Side-chain replacements in a minibinder against a gp53-like protein

The target is a gp53-like domain-containing protein from Escherichia.

Target sequence: DASGGVTIGNGLTVNGSLGLGTANALGGNSIVLGDNDTGFKQNGDGLLDVYANSQHVFRFQNGTLQSNKPVNVAGQVTPSDYGNFDSRYQAKNTASKAANGWHKDVSTGLITQWGYISNAGAGLTFPIAFPSACVNITITNAHGRFDYSIAVNSLSNTGATFNSEGNGNMYWTAIGY

Starting binder: VDVDLDPKSREKAAIALRILLDTLAPKDVPYRLRVRKADGYISVFAYFEEGGRKRTTVSTVPL

Computed backbone of the complex, before any changes:
């Protein structure tokens, strides 16, 4: 009777399927809720499947949980092991964002460095060494006197030396790997 | 041409020049260029004026 409740004082066994609010269309070993093709079905030993609109959308099983549909997560996903994510995504680029700084593209190993020096005669030591090669340095004089010349004398993985008239103020950029 | 460059040196000069021109592009100023091969390097110099001051930018690549 729809107006009363049923209390079962001992267990209930249903040989077949159970429909709550509707007839059950998922077949044996299943429960449907509100809609005849939405619910849960045991589809083999140790397999509990979730159906939505007759589609098998999720499986609970020993060893793994299987989603057969895209999973929308409104919040953060916090796995205890990021191993498969790390292998799919490149490492983050790193940098020292300073007046004499650098940027490293970790996926390629390309390093760009930059800065300013006020005494070219003392030479330039890069903020970090290039592991393999410095392939270019570009310099611009910043001297307050109008006709001082500058030139690069030597270039290495760790720095550069210059020939400069006057005090040798300059901006520099170096590229390498 | 004031500089006689072998094919490898010409390729290096082209690299240095491209980097130099990219460096100078935001300035939008006239400049004079010079190429120098010495001591195992190719350097391209740009000489220009900026704010009433003479400036030199140099792009250098190892041979």

All structures and outcomes here are computed, and none has been measured in the lab.

The first trial is Y41I/F48V/S59F. On the binder's second strand, Tyr41 lies against target Ser154 and Leu155 and hydrogen-bonds to the latter's backbone, while Phe48 has no steady partner. Ser59, on the third strand, hydrogen-bonds to target Asn136. Honestly, this mutant looks like a big step backward in the prediction. It has no reliable bound position, so lost hydrogen bonds are only a guess at the cause. The starting design remains the parent, meaning the best so far and the base for the next trial.

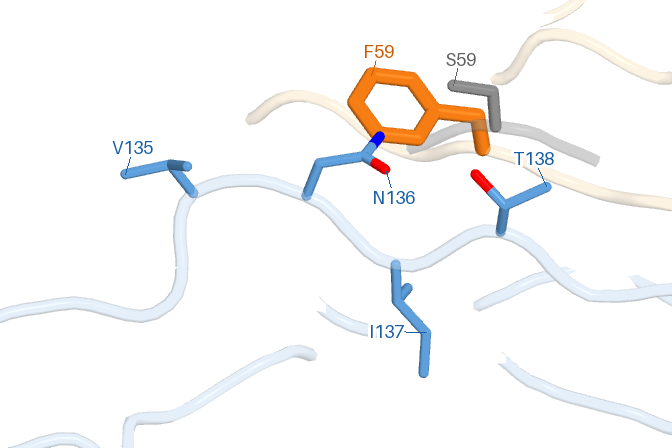
S59F near target Val135 to Thr138, with the old side chain gray, the new one orange and target residues blue. Here and below, any dashes link polar atoms that lie close in one sampled model; only those that persist from model to model count as bonds in the text.

Y41W/R55H/T57F changes Tyr41 along with two third-strand residues: Arg55, which hydrogen-bonds to the backbone of target His143, and Thr57, which bonds to target Thr140. For this set, the model expects binding to fall sharply. The binder cannot be placed with confidence. All three replacements alter a hydrogen-bonding side chain, and any could be responsible.

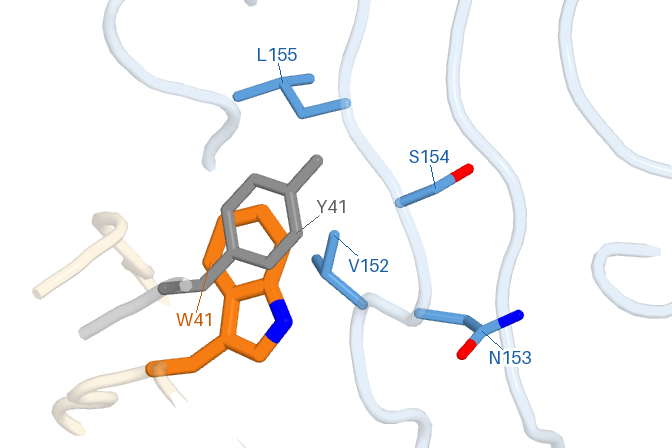
Y41W beside target Val152 to Leu155.

In K54N/T57I, Thr57 changes together with binder Lys54, which rests on target Phe146 and hydrogen-bonds through its backbone to target Asn141. Applied to this binder, the pair yields a much looser predicted complex, with no dependable geometry. Asparagine may be too short to cover the aromatic ring, and isoleucine has no hydroxyl for target Thr140.

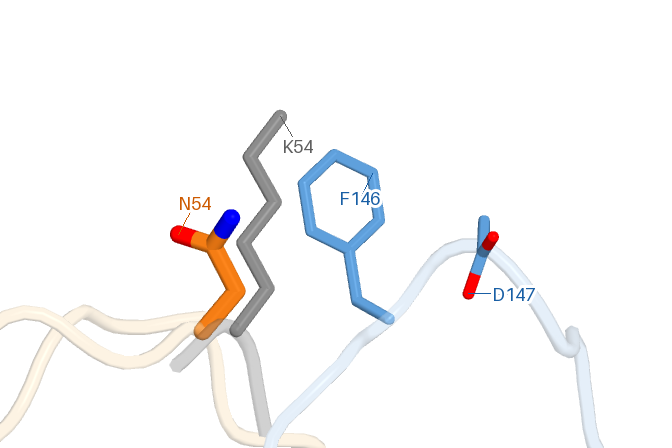
K54N beside target Phe146 and Asp147.

T60L comes alone. On the third strand, Thr60 makes backbone hydrogen bonds to target Asn136 and Ile137 and touches target Val152. Once T60L is made, the binder is predicted to grip far more loosely than the parent. No trustworthy placement emerges. Leucine has the same backbone groups, so I suspect its larger side chain does not fit where the two strands pair.

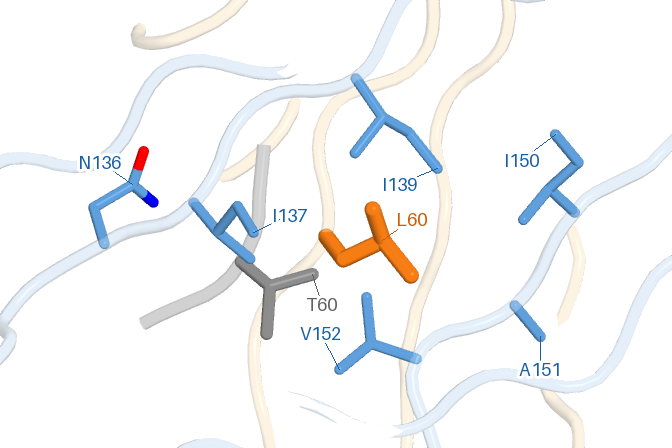
T60L among target Asn136, Ile137, Ile139 and Val152.

I19L moves to the binder's first helix, where Ile19 leans on target Asn136. The computed call is no real difference, so Ile19 stays. Leucine keeps that contact and reaches target Ile175, while binder Ser59 gains packing and a hydrogen bond with target Thr138. Either isomer seems to fit, and the extra contacts bring no evident benefit.

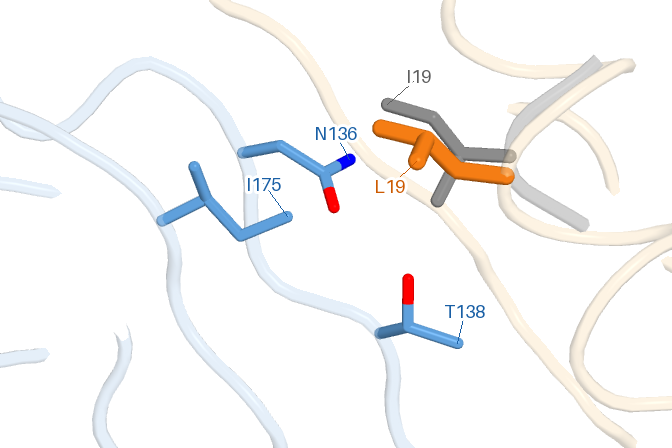
I19L with target Asn136, Thr138 and Ile175.

R55Y/T56S replaces Arg55, the partner of target His143, and its neighbor Thr56, which pairs backbones with target Asn141 and touches target Ile150. The predicted verdict is a heavy loss. The bound arrangement is uncertain, but serine gives up a methyl group that may help packing, and tyrosine may not reproduce arginine's hydrogen bond.

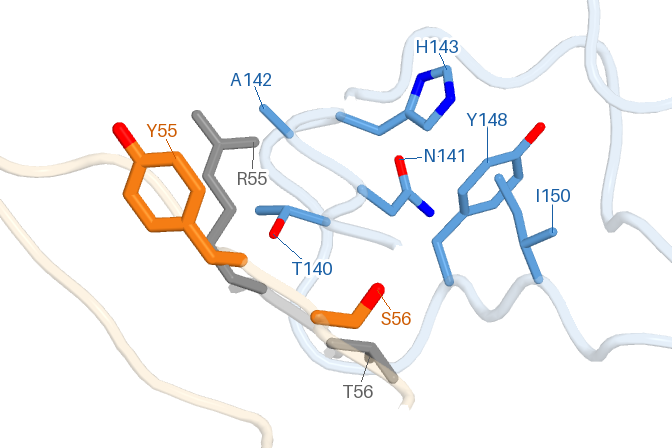
R55Y/T56S with target Asn141, His143, Tyr148 and Ile150.

T56L/T60M swaps the binder threonines that touch target Ile150 and Val152, respectively. Honestly, the modelled mutant looks like a long step backward. It finds no convincing place on the target. Crowding at position 60 would agree with T60L, though Leu56 could contribute too.

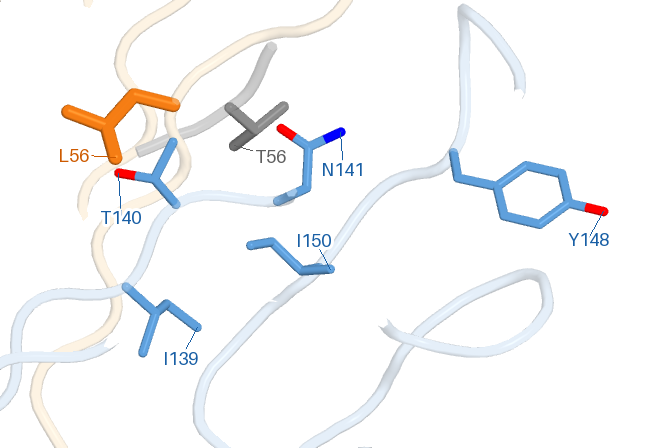
T56L with target Ile139, Asn141, Tyr148 and Ile150.

F48Y/T56I changes Phe48, which has no lasting target contact, and Thr56, which sits against target Ile150. For this pair, the model expects binding to rise greatly, and it becomes the parent. Ile56 keeps the backbone bonds and nestles against target Asn141 and Phe146 as well as Ile150. Tyr48 only grazes target Thr140 and Phe146. Elsewhere, binder Tyr47 meets target Phe146 and binder Lys54 meets target Arg145. Isoleucine branches at the beta carbon like threonine, which suits a strand, and probably fills this hydrophobic patch better, but its effect is not separated from that of Tyr48.

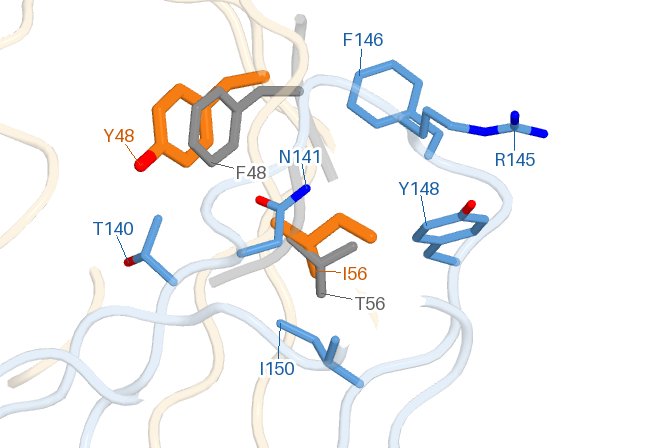
F48Y/T56I with target Thr140, Asn141, Phe146 and Ile150.

I19S/I56L/S59D alters the new Ile56 and two binder residues that contact target Asn136, Ile19 and Ser59. Applied to the parent, it yields a far weaker predicted binder, with no reliable contacts to read. Reduced helix packing, different branching at 56 and a charge at 59 are all plausible causes.

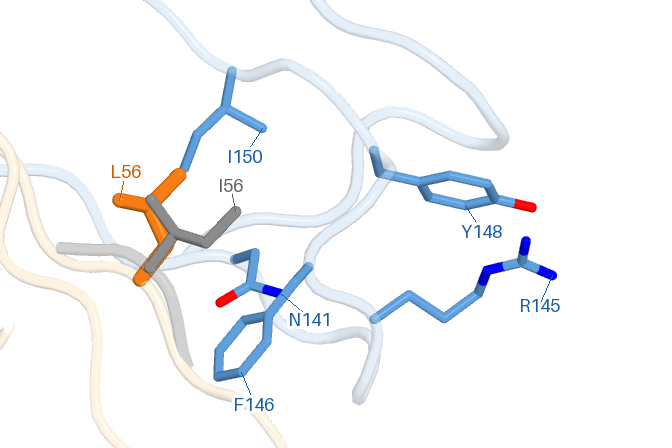
I56L with target Asn141, Phe146, Tyr148 and Ile150.

Next is R55K/I56V. In this parent, Arg55 hydrogen-bonds to the backbone of target Asn141, and Ile56 spans target Phe146 and Ile150. Once both replacements are made, the expected grip is much looser. The model cannot settle on a complex. Both side chains get shorter and may fall short of their partners, even though valine retains the beta branch.

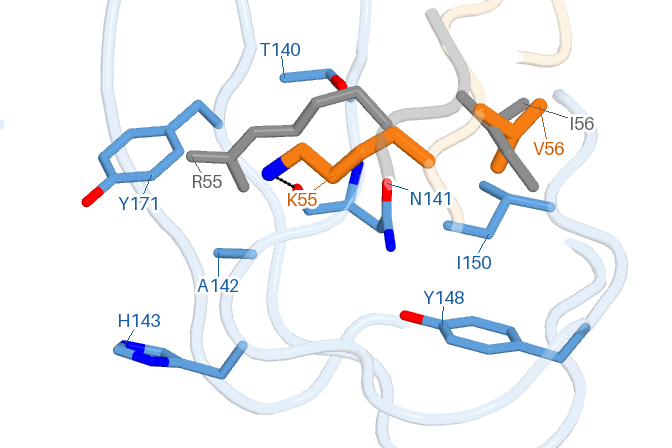
R55K/I56V with target Asn141, His143, Tyr148 and Ile150.

D39N/Y41L/R53E covers three binder sites. Asp39 is in a loop with no steady partner, Tyr41 lies against target Ser154 and Leu155, and Arg53 on the third strand just brushes target Ala142. The computed call is better, and all three carry forward. Asn39 hydrogen-bonds to both the backbone and side chain of target Asn153. Leu41 gives up tyrosine's hydrogen bond and sits against target Val152 and Ser154, while Glu53 hardly reaches target Gly144. The amide's new bonds and leucine's compact packing are likely contributors, though neither is tested alone.

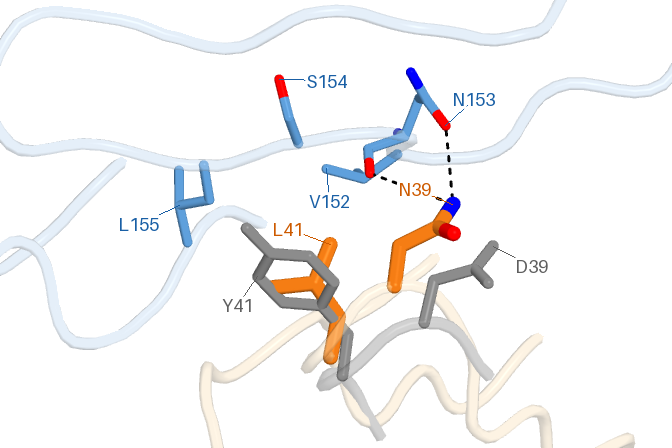
D39N/Y41L with target Val152 to Leu155.

K54E reverses the charge of Lys54, which lies along target Arg145 and Phe146 and makes backbone bonds to target Asn141 and Arg145. The predicted verdict is neutral, and Lys54 stays. Glutamate keeps these contacts and adds hydrogen bonds to the backbones of target Gly144 and Phe146. This suggests that backbone pairing and side-chain reach matter more here than charge.

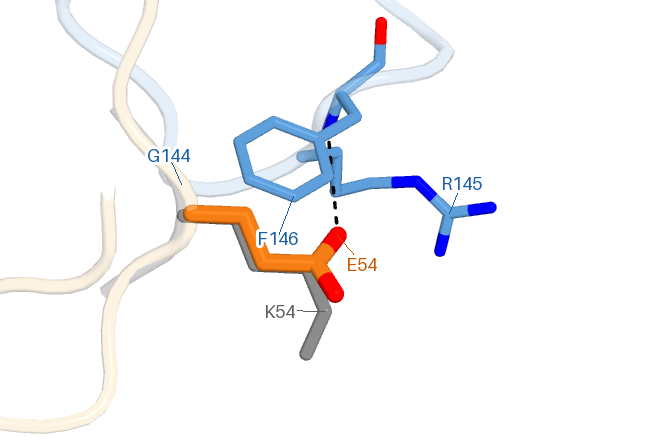
K54E with target Gly144, Arg145 and Phe146.

L41F/S59N replaces Leu41, against target Val152 and Ser154, and Ser59, bonded to target Asn136. Honestly, this mutant looks like a major setback in the model. With no credible complex, I can only suggest that asparagine misses serine's bonding geometry or that the ring sits poorly in this parent, although tyrosine was accommodated there earlier.

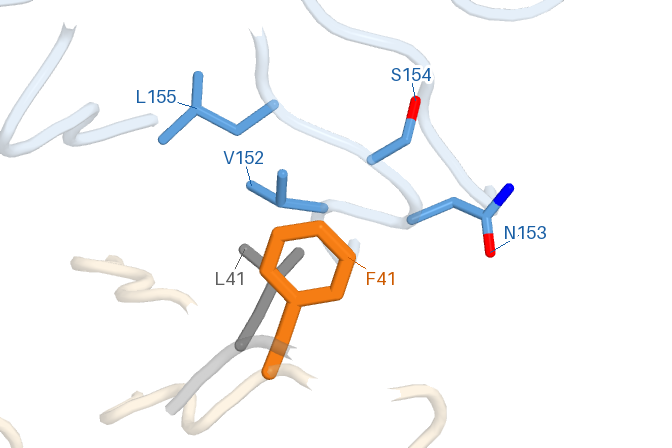
L41F with target Val152 to Leu155.

Y47M changes the second-strand tyrosine that rests on target Phe146. For Y47M, the model expects binding to fall. Methionine only skims the ring. Binder Glu53 gains contact with target Gly144, but binder Lys54 and Ile56 lose their packing against target Arg145 and Asn141, respectively. A flat aromatic side chain probably supports this target loop better than a flexible one.

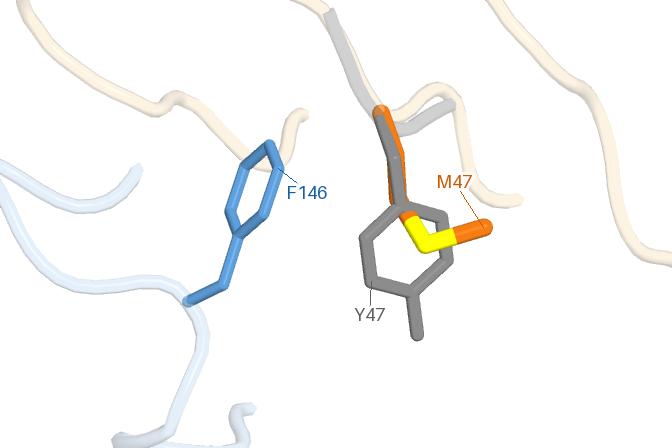
Y47M beside target Phe146.

I56T/T57I exchanges two neighbors: Ile56, against target Asn141, Phe146 and Ile150, and Thr57, bonded to target Thr140. Applied to this binder, it yields much looser predicted binding. Thr56 keeps the strand pairing and adds a backbone bond to target Thr140, but packs only against target Ile150. Ile57 touches target Thr140 without the hydrogen bond, and binder Lys54 loses its packing against target Arg145. The composition is unchanged, so the order seems to matter: hydrophobic at 56 and polar at 57, on opposite faces of the strand.

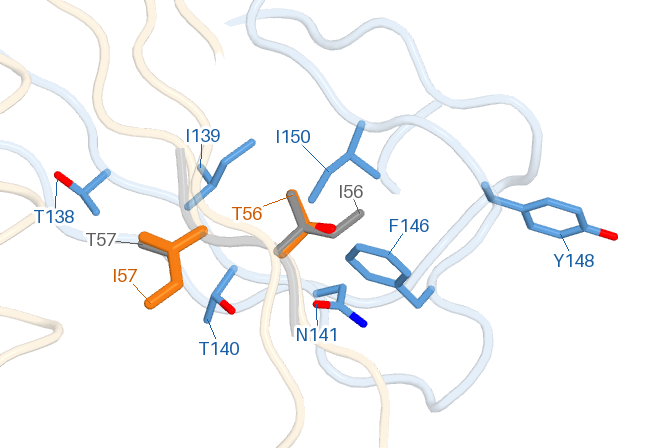
I56T/T57I with target Thr140, Asn141, Phe146 and Ile150.

S59M isolates Ser59, the hydrogen-bond partner of target Asn136. Once it is made, the binder is expected to hold on far more loosely than the parent. Its position is unresolved, and losing the hydroxyl is a reasonable explanation.

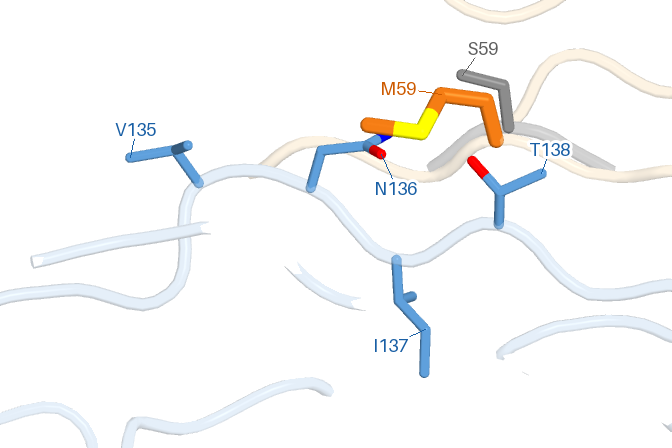
S59M with target Val135 to Thr138.

S59W replaces the same serine with tryptophan. The computed call is worse, though less severely than for methionine. The ring lies over target Asn136 and Thr138, but the hydrogen bond is gone and binder Ile19 loses touch with target Asn136. Size alone cannot explain position 59, and the ring's broad packing may partly repay the missing bond.

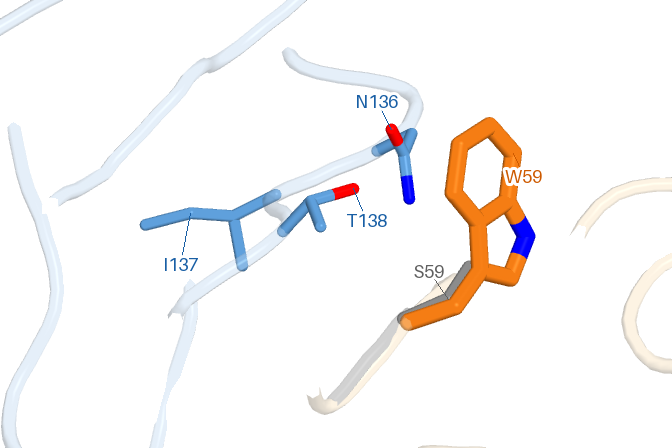
S59W with target Asn136, Ile137 and Thr138.

V1D changes the binder's first residue, a loop valine with no steady target contact. The predicted verdict is a gain, and Asp1 joins the parent. Aspartate has no steady partner either, so the contacts do not explain this result.

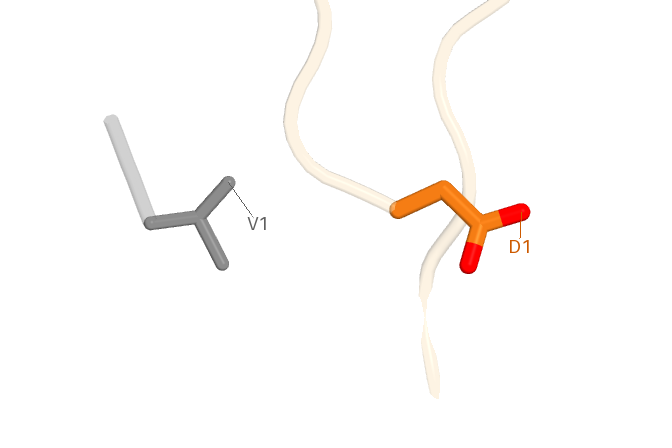
V1D, with no target residue near enough to draw.

V58L/P62M alters two third-strand residues. Val58 pairs backbones with target Ile139 and touches both it and target Ile150, while Pro62 rests on target Val135. Honestly, the mutant looks like a step backward in the prediction. Leu58 keeps its ties to target Ile139 but trades Ile150 for Ala151, Met62 shifts to target Cys134 and Leu155, and binder Lys54 loses packing against target Arg145. The longer side chains may disturb how the strand sits, though neither can be blamed separately.

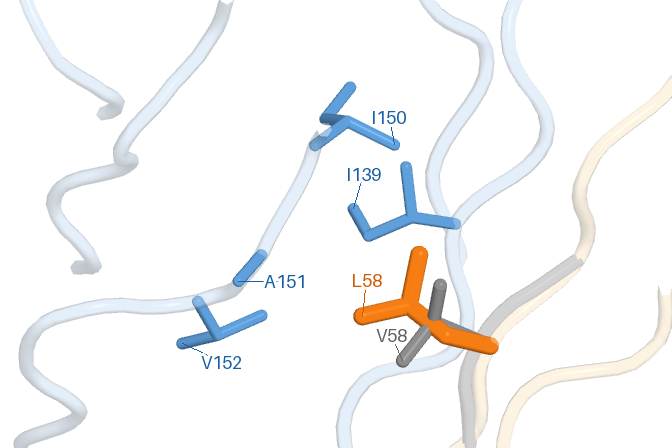
V58L with target Ile139, Ile150, Ala151 and Val152.

The best design overall carries V1D/D39N/Y41L/F48Y/R53E/T56I. It is predicted to bind far better than the start, with a confidently modelled interface.

Final binder: DDVDLDPKSREKAAIALRILLDTLAPKDVPYRLRVRKANGLISVFAYYEEGGEKRITVSTVPL

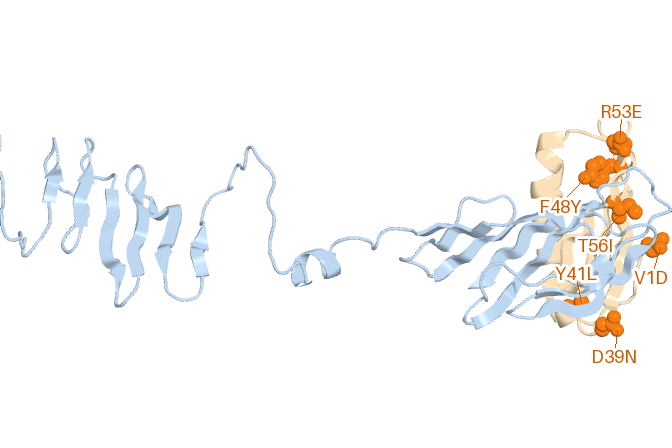
The final complex, with the target pale blue, the binder pale orange and side chains that differ from the start as orange spheres.

The predictions favor a binder whose third strand pairs backbones with target Ile137, Ile139 and Asn141. On one face they favor beta-branched Ile56, Val58 and Thr60, set against target Phe146, Ile139, Ile150 and Val152. On the other they favor the small hydroxyl side chains of Thr57 and Ser59, bonded to target Thr140 and Asn136, with Arg55 reaching the target backbone. Around that strand, the preferred design has aromatic Tyr47 on target Phe146, the Asn39 amide at target Asn153 and aliphatic Leu41 near target Val152. Binder position 19 tolerates leucine and position 54 glutamate, while Asp1 helps for no visible reason.

The clearest things to avoid, each tested alone, are leucine at 60, methionine or tryptophan at 59, and trading the ring at 47 for methionine. Variants that replace Ile56, make position 57 hydrophobic or lengthen Val58 are also predicted to bind less well, but that evidence comes only from combined replacements.